Design review: a minibinder against a Salix myosin heavy chain-like protein

Target, a myosin heavy chain-like protein from Salix (possibly one domain of it): MEVLAENFNTKMENHIQILYQRILVAKQIHAGTKDGYEKIKERLDQANIEHNEKISAFEAELRKIREMLLEPVEDVFSGAEVILKKLNEDNENLSGPISRISNELQFAK

Starting binder, 87 residues: MKKFVKKLKKILLDLKKINKERLKKVNKVINDYDESSSSSDSDSDSDLLIMDALIKIDKINKKRNKKIDKVVKKLAKLSKEIKKALQ

Predicted structure:
Amino acid sequence: MEVLAENFNTKMENHIQILYQRILVAKQIHAGTKDGYEKIKERLDQANIEHNEKISAFEAELRKIREMLLEPVEDVFSGAEVILKKLNEDNENLSGPISRISNELQFAK
Amino acid sequence: MKKFVKKLKKILLDLKKINKERLKKVNKVINDYDESSSSSDSDSDSDLLIMDALIKIDKINKKRNKKIDKVVKKLAKLSKEIKKALQ
Repeated sequence: MEVLAENFNTKMENHIQILYQRILVAKQIHAGTKDGYEKIKERLDQANIEHNEKISAFEAELRKIREMLLEPVEDVFSGAEVILKKLNEDNENLSGPISRISNELQFAK
Repeated sequence: MKKFVKKLKKILLDLKKINKERLKKVNKVINDYDESSSSSDSDSDSDLLIMDALIKIDKINKKRNKKIDKVVKKLAKLSKEIKKALQ
């Protein structure tokens, strides 16, 4: 009786066909994903540059105000420094998880 | 003088809220990605999930930078008001 051998061959052929189709889809996604990844990486990098520029502009304006307002408001400026530090720290700390996700691209490089 | 300090405190609170909102939204995208990727066996499905997550993060970052720019403009306006008051 060859029924078991034919059943095994049919299961193997089905697995091969499924793998072949997934390889074809992966090749198509890889070609489009590589170009898309380079563009989105550039956008993410640019957003960080803009963040730093806007925080520097905020700090410059805050310094002008600090020089015009006399000493009795020192706790307000100490609080502002804490807020700005946290904002930059949170931006940098998110870069790790974002890089982990982007580095999981198997076919981008 | 106290009115200017009050305006400054409000601007600082706005900046704090912008940071908190972005942190919450980006962490949600990361967590949703981690849940989706754990159920996917395909490399092609994984790349699509990765790109979807990165595009969402880009949109969140762009919105945040626009909000910070508005807050910078509010601070510059306050700076001019104080300078005028001291003339």

All structures and binding effects described here are predictions from modelled interfaces, and none was measured.

Step 1. L15Y, made in the starting binder as the first template, caused a large decrease in predicted affinity. L15, on the binder's first helix, had rested against the target's F58, I83 and L87. Tyrosine still reached F58 and L87 but traded I83 for L84, and the binder's R22 lost touch with the target's L94. This hydrophobic site probably fit leucine closely and accommodated a larger ring with a polar hydroxyl poorly. The change was dropped.

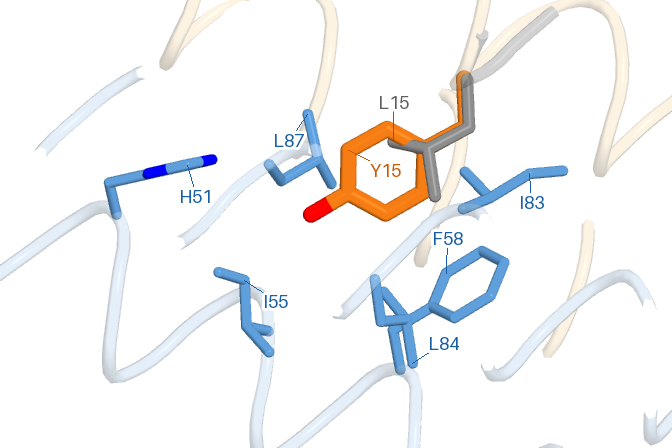
L15Y among the target's F58, I83, L84 and L87, with the old side chain in gray, the new one in orange and target residues in blue. In every panel, a dashed line is a polar contact in that particular model; some don't hold up in repeat predictions, and the text doesn't count them.

Step 2. L15Y+R22L ranked far lower than the template, which was retained. The binder's R22 had hydrogen-bonded to the target's N91 and leaned on L94, and a leucine side chain cannot make such a bond. The variant could not be placed reliably on the target, so its new contacts were unknown. Since L15Y alone had already produced a large predicted loss, the result said little about R22L beyond its failure to rescue the tyrosine.

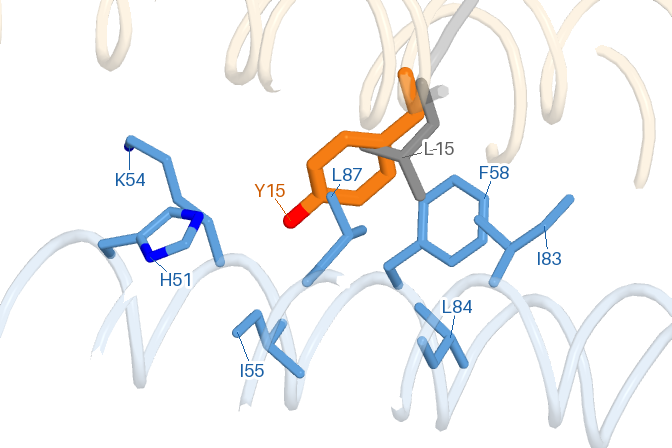
L15Y as modelled in step 2, with target residues including F58, I83, L84 and L87.

Step 3. N19L+R22E, both on the first helix, was computed to be unfavorable and was discarded. Leucine at binder position 19 kept the contact with the target's L87 but gave up the hydrogen bond to D90. Glutamate at 22 made no consistent contact, where arginine had reached the target's N91 and L94. Extra bulk at 19 or a negative charge near the acidic D90 may have been costly, but the pair did not separate these possibilities.

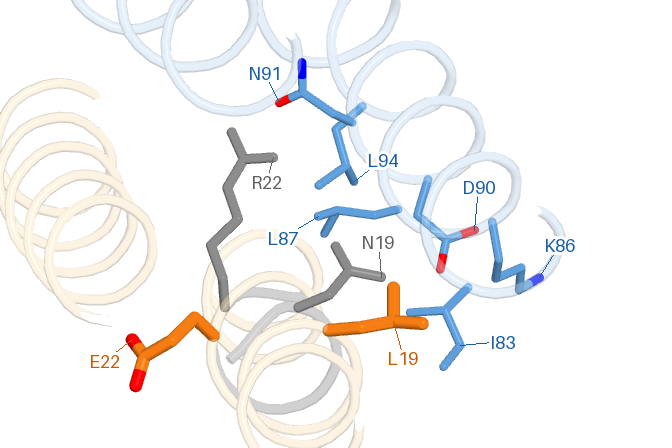
N19L+R22E beside the target's L87, D90, N91 and L94.

Step 4. With K9L+I82Y, predicted affinity decreased, and the template stayed as it was. Binder position 9 touched the target's V76 whether it was lysine or leucine. Near the end of the second helix, I82 had contacted the target's I65, M68 and L69, whereas tyrosine reached only the latter two. The binder's L78 also came away from I65, and its R64 lost a hydrogen bond to the target's N91. Poorer packing around I65 was a plausible cause, although K9L could have contributed.

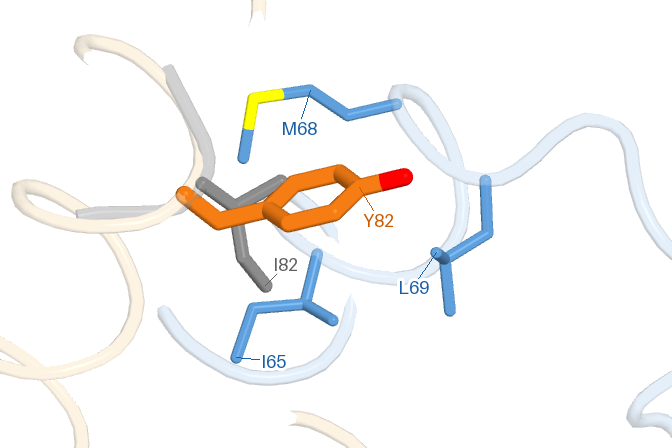
I82Y next to the target's I65, M68 and L69.

Step 5. L23R left predicted affinity essentially unchanged and was not adopted. L23, on the binder's first helix, had lain against the target's D90 and L94. Arginine replaced those contacts with a salt bridge to D90, but it also came close to the target's positively charged K86. The new attraction may have been offset by that repulsion and the lost packing, a reason to look at all the neighbors of a charge before pairing it.

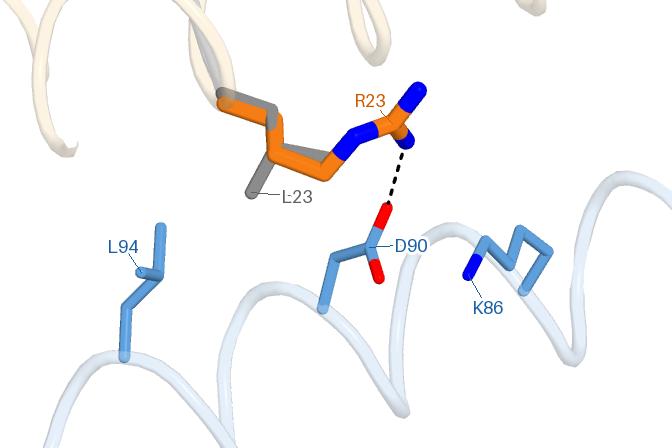
L23R near the target's K86, D90 and L94.

Step 6. N19G gave a predicted gain and became the new template. The binder's asparagine had touched the target's L87 and hydrogen-bonded to D90, while glycine only grazed L87. The binder's R22 also lost its contact with the target's L94. These losses did not explain the improvement, particularly as glycine usually destabilizes a helix. One possibility was that removing the side chain let the helices settle together more comfortably, which would also fit the predicted loss in the pair containing the bulkier N19L.

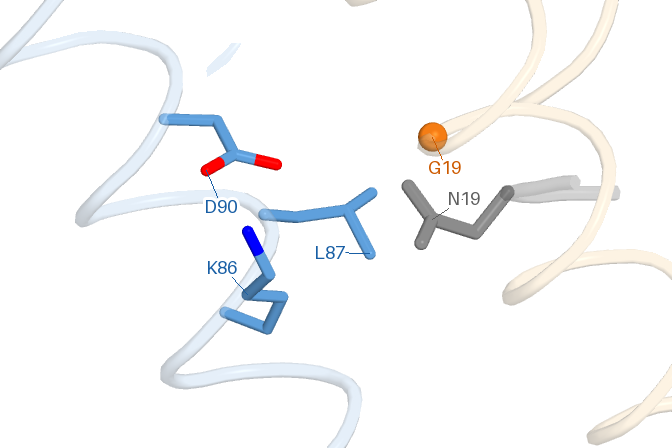
N19G facing the target's K86, L87 and D90.

Step 7. I30L+L78K ranked lower than the N19G template and was set aside. On the first helix, I30 had spanned the target's P97 and I101, but leucine reached only P97. On the second, L78 had covered the target's I65, and lysine found no lasting partner, although the binder's F4 moved into contact with I65. Each change removed a hydrophobic contact, so either or both could have accounted for the result.

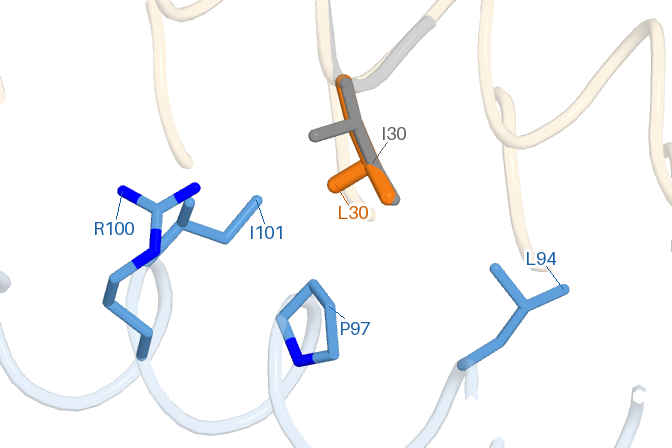
I30L with the target's L94, P97, R100 and I101.

Step 8. A predicted loss followed I55V+L86F, so neither change was kept. Binder position 55, on the second helix, only brushed the target's I40 before and after. At the binder's C-terminal end, phenylalanine lay against the target's M68 just as leucine had. The larger ring gained no new partner, but the contacts offered no clear explanation for the decrease.

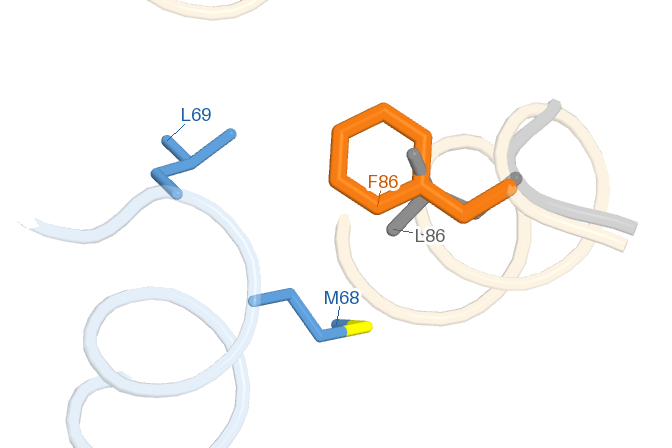
L86F beside the target's M68 and L69.

Step 9. I55S+K83E decreased predicted affinity, leaving the template in place. Serine at binder position 55 remained at the fringe of the target's I40, and glutamate at 83 touched the target's M68 as lysine had. Two contacts disappeared along the second helix: binder L54 with target S102, and binder D58 with target I40. That stretch may have loosened, but the effect could not be separated from the charge reversal at 83.

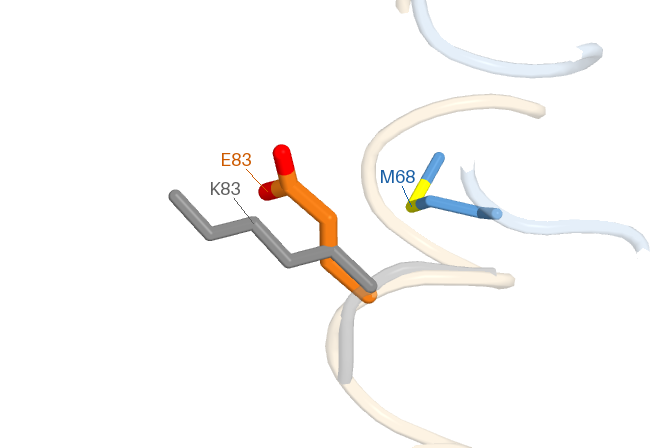
K83E next to the target's M68.

Step 10. D43E+N65Q made no appreciable difference to the ranking and was not carried forward. Both changes lengthened a second-helix side chain by one carbon. E43 kept the contact with the target's Q106. The binder's N65 had hydrogen-bonded to the backbone of the target's A47 and touched H51, whereas glutamine lay against E50 and K54. This polar part of the target seemed to accept more than one arrangement.

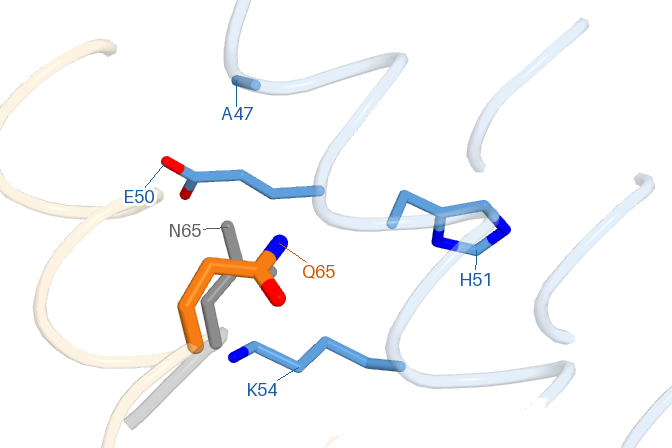
N65Q among the target's A47, E50, H51 and K54.

Step 11. The pair V5T+N61M was computed to be unfavorable and was dropped. Near the binder's N-terminus, V5 had sat against the target's V73, while the more polar threonine only skimmed V76. The binder's N61 had been loosely near the target's L44 and A47, and methionine reached across to L94. Meanwhile, binder L23 lost target L94, and binder I30 and I50 both lost target I101. The new hydrophobic contact may have been outweighed by those lost, though neither change could be blamed alone.

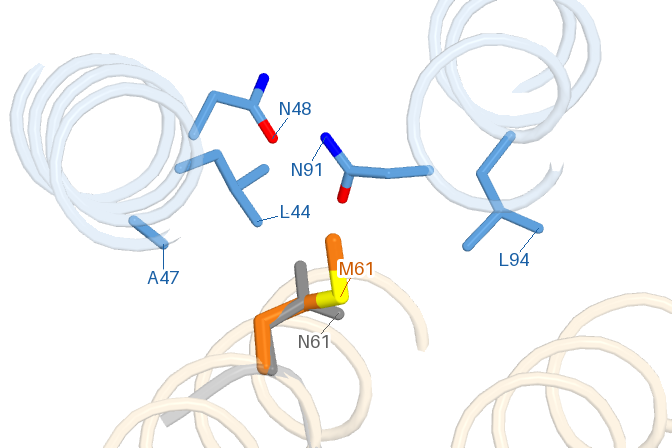
N61M with target residues including L44, A47, N91 and L94.

Step 12. I55D+D58A ranked about level with the template, which was kept. The binder's D58 had touched the target's I40 and formed a salt bridge with R43. Alanine lay against R43 and L44, and the new D55 took over the salt bridge. The binder's K62 also ceased to sit near the like charge of R43, while its M51 and L54 lost the target's Y37 and I40, respectively. The acidic partner of R43 could apparently move by a helical turn at little net predicted cost.

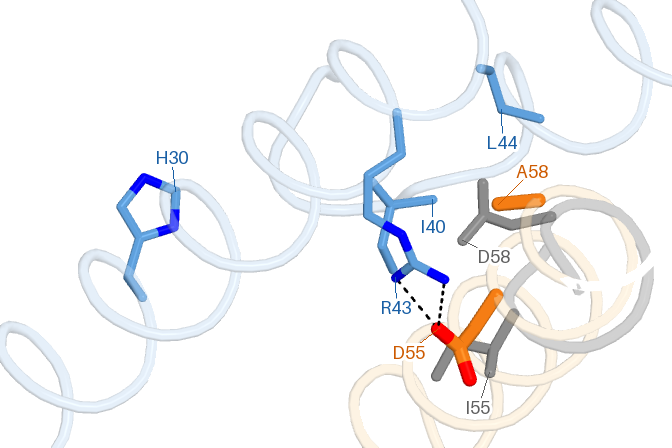
I55D+D58A near the target's I40, R43 and L44.

Step 13. Predicted affinity increased with K62E+L86N, and both changes joined N19G in the template. On the second helix, K62 had placed a positive charge near the target's R43, and glutamate turned that repulsion into a salt bridge. At the end of the helix, asparagine replaced leucine's nonpolar contact with the target's M68 by a hydrogen bond to that residue's backbone. The binder's D47 also gained a bond to the backbone of the target's F107. Both changes made chemical sense, but their separate contributions were unknown.

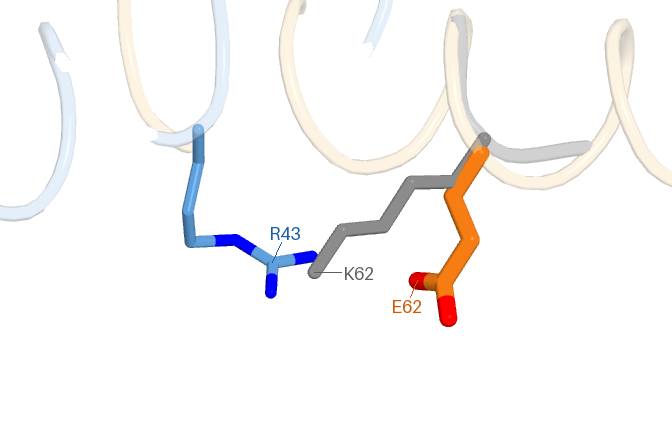
K62E facing the target's R43.

Step 14. I11T+I82P brought a predicted loss relative to the updated template and was rejected. Threonine at binder position 11 still touched the target's F58, though with less hydrophobic surface to offer. Proline at 82 lost isoleucine's contacts with the target's I65 and M68 and probably disturbed the helix, since it lacks a backbone NH. As in step 4, the binder's L78 left I65, and this time its F4 and L8 moved onto that residue. Both pairs that replaced I82 had ranked lower, suggesting a preference for isoleucine without isolating it.

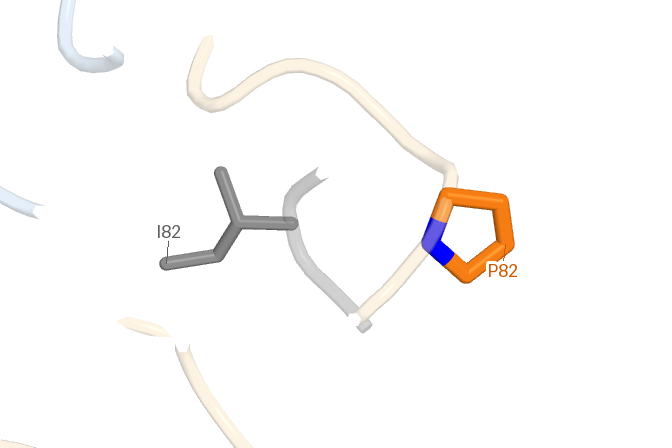
I82P, with the previous binder overlaid on the new pose and no target residue near enough to draw.

Step 15. M1S was computed to be roughly neutral and was not retained. The methionine at the binder's N-terminal tip had rested on the target's L69 and L70, whereas serine made only a glancing contact with E71. Contacts made by a terminal residue, which is often mobile, apparently counted for little here.

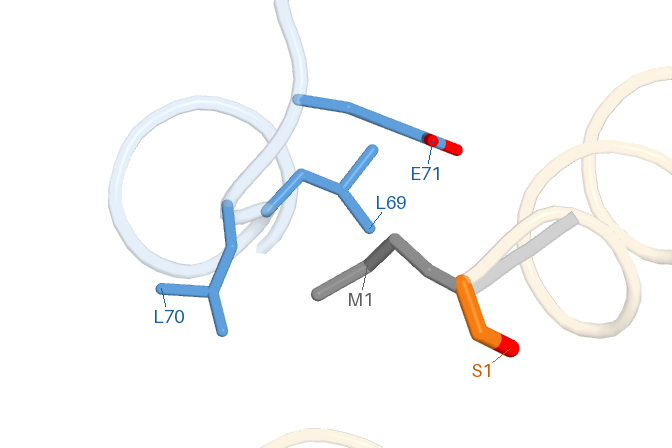
M1S near the target's L69, L70 and E71.

Step 16. For D58A alone, predicted affinity stayed about the same, as did the template. Alanine lost the aspartate's contact with the target's I40 and its salt bridge to R43, and touched L44 instead. The template by then carried E62, which may have made a second acidic partner for R43 dispensable. That reading agreed with step 12, where D55 had been available to fill the role.

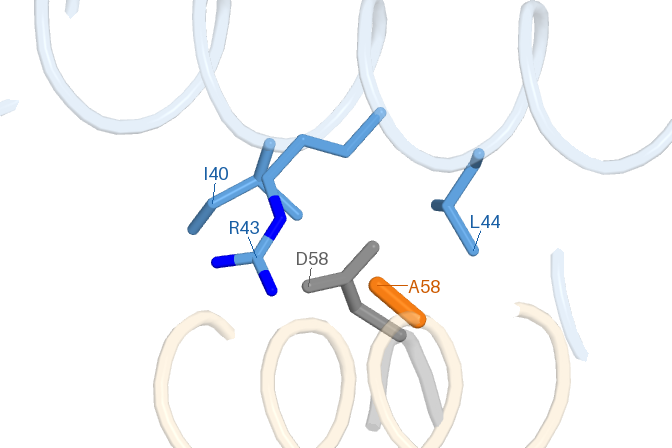
D58A beside the target's I40, R43 and L44.

Step 17. N65E+L75D produced a large predicted loss and was discarded. The binder's N65 had bonded to the backbone of the target's A47 and touched K54, while L75 had been nested among the target's F58, E61, L62 and I65. No reliable bound arrangement emerged for the variant. Putting aspartate into a largely hydrophobic site, next to the acidic E61, was the likelier cause. Position 65 had tolerated glutamine in step 10, but a charge there was never tested alone.

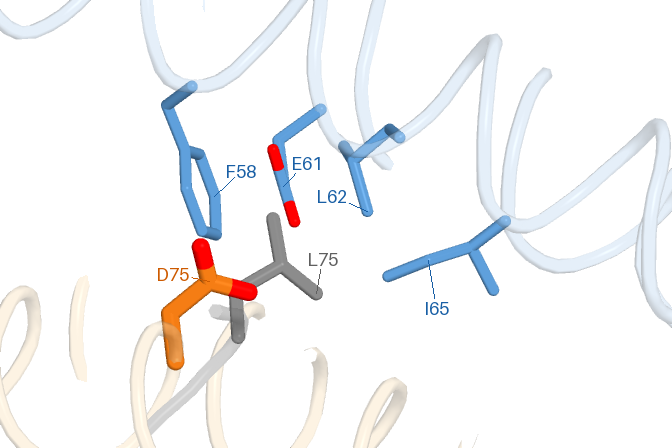
L75D with the target's F58, E61, L62 and I65.

Step 18. D34W neither raised nor lowered predicted affinity appreciably, and the template kept its aspartate. At the end of the binder's first helix, D34 had formed a salt bridge with the target's R100. Tryptophan found no stable contact, and the neighboring Y33 no longer lay against the target's E104. The salt bridge seemed to be worth little, perhaps because it was exposed to water at the edge of the interface.

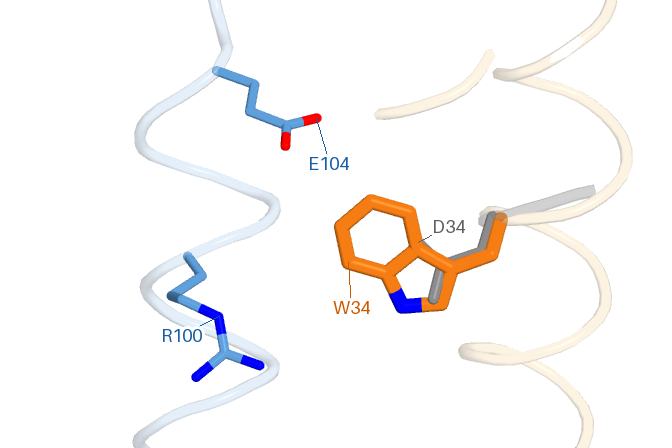
D34W near the target's R100 and E104.

Step 19. K2S+N61L ranked higher and became the template. The binder's K2 had made no regular contact, and serine just grazed the target's E71. At binder position 61, leucine exchanged asparagine's contact with the target's A47 for a hydrophobic one with L94. Binder I30 and M51 regained target P97 and T33, respectively, although binder L15 lost target L84, L23 lost L94, and R22 lost its bond to N91. Leucine against L94 was a plausible source of the gain, but K2S came with it. Methionine had also reached L94 in step 11, in a pair that ranked lower, so that contact alone did not guarantee an improvement.

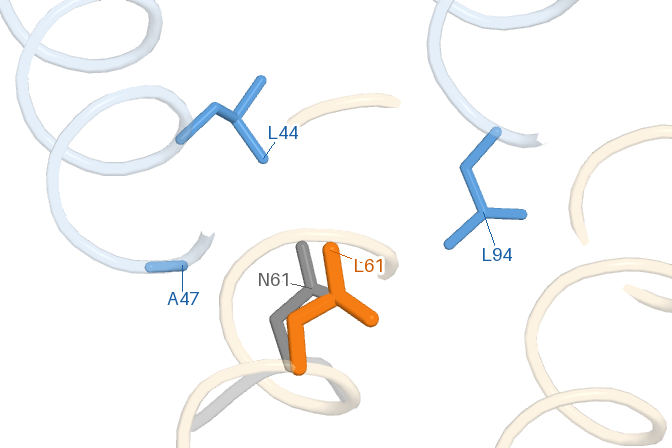
N61L with the target's L44, A47 and L94.

The best design was K2S+N19G+N61L+K62E+L86N, which showed a large predicted gain over the starting binder and a confidently modelled interface.

Final binder: MSKFVKKLKKILLDLKKIGKERLKKVNKVINDYDESSSSSDSDSDSDLLIMDALIKIDKILEKRNKKIDKVVKKLAKLSKEIKKANQ

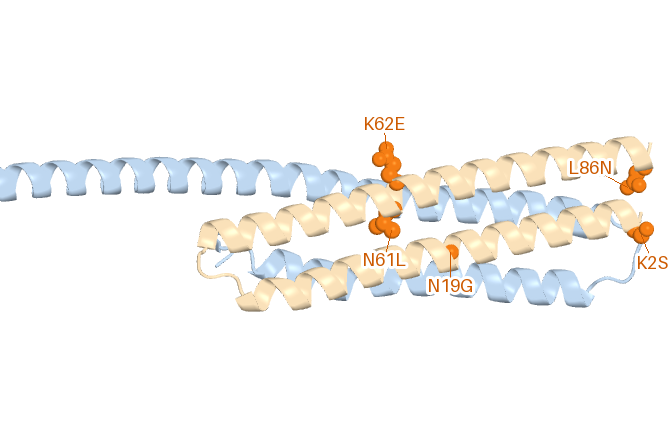
The whole final complex, with the target in pale blue, the binder in pale orange and the side chains that differ from the start as orange spheres.

The predictions favored a binder whose two helices laid hydrophobic side chains along the target's helices. Binder L15 against target F58, I83 and L87 had the most direct support, followed by L75 against F58, L62 and I65. Paired changes also pointed, less firmly, to keeping binder V5 on target V73, I11 on F58, I30 on P97 and I101, and L78 and I82 on I65. Binder L8, L12, I50, M51, L54 and V72 contributed to the modelled interface but were never varied.

Around this core, the predictions favored glycine at binder position 19, the only gain traced to a single change. The favorable pairs supplied an acid at 62 facing the target's R43, a leucine at 61 reaching L94, an asparagine at 86 bonding to the backbone of M68, and a serine at 2. Binder positions 1, 23, 34 and 58 each accepted a very different side chain, and adding or removing a salt bridge did not by itself reliably shift predicted affinity. The substitutions to avoid, on these predictions, were tyrosine at 15 and probably a charge at 75 or 78, or tyrosine or proline at 82.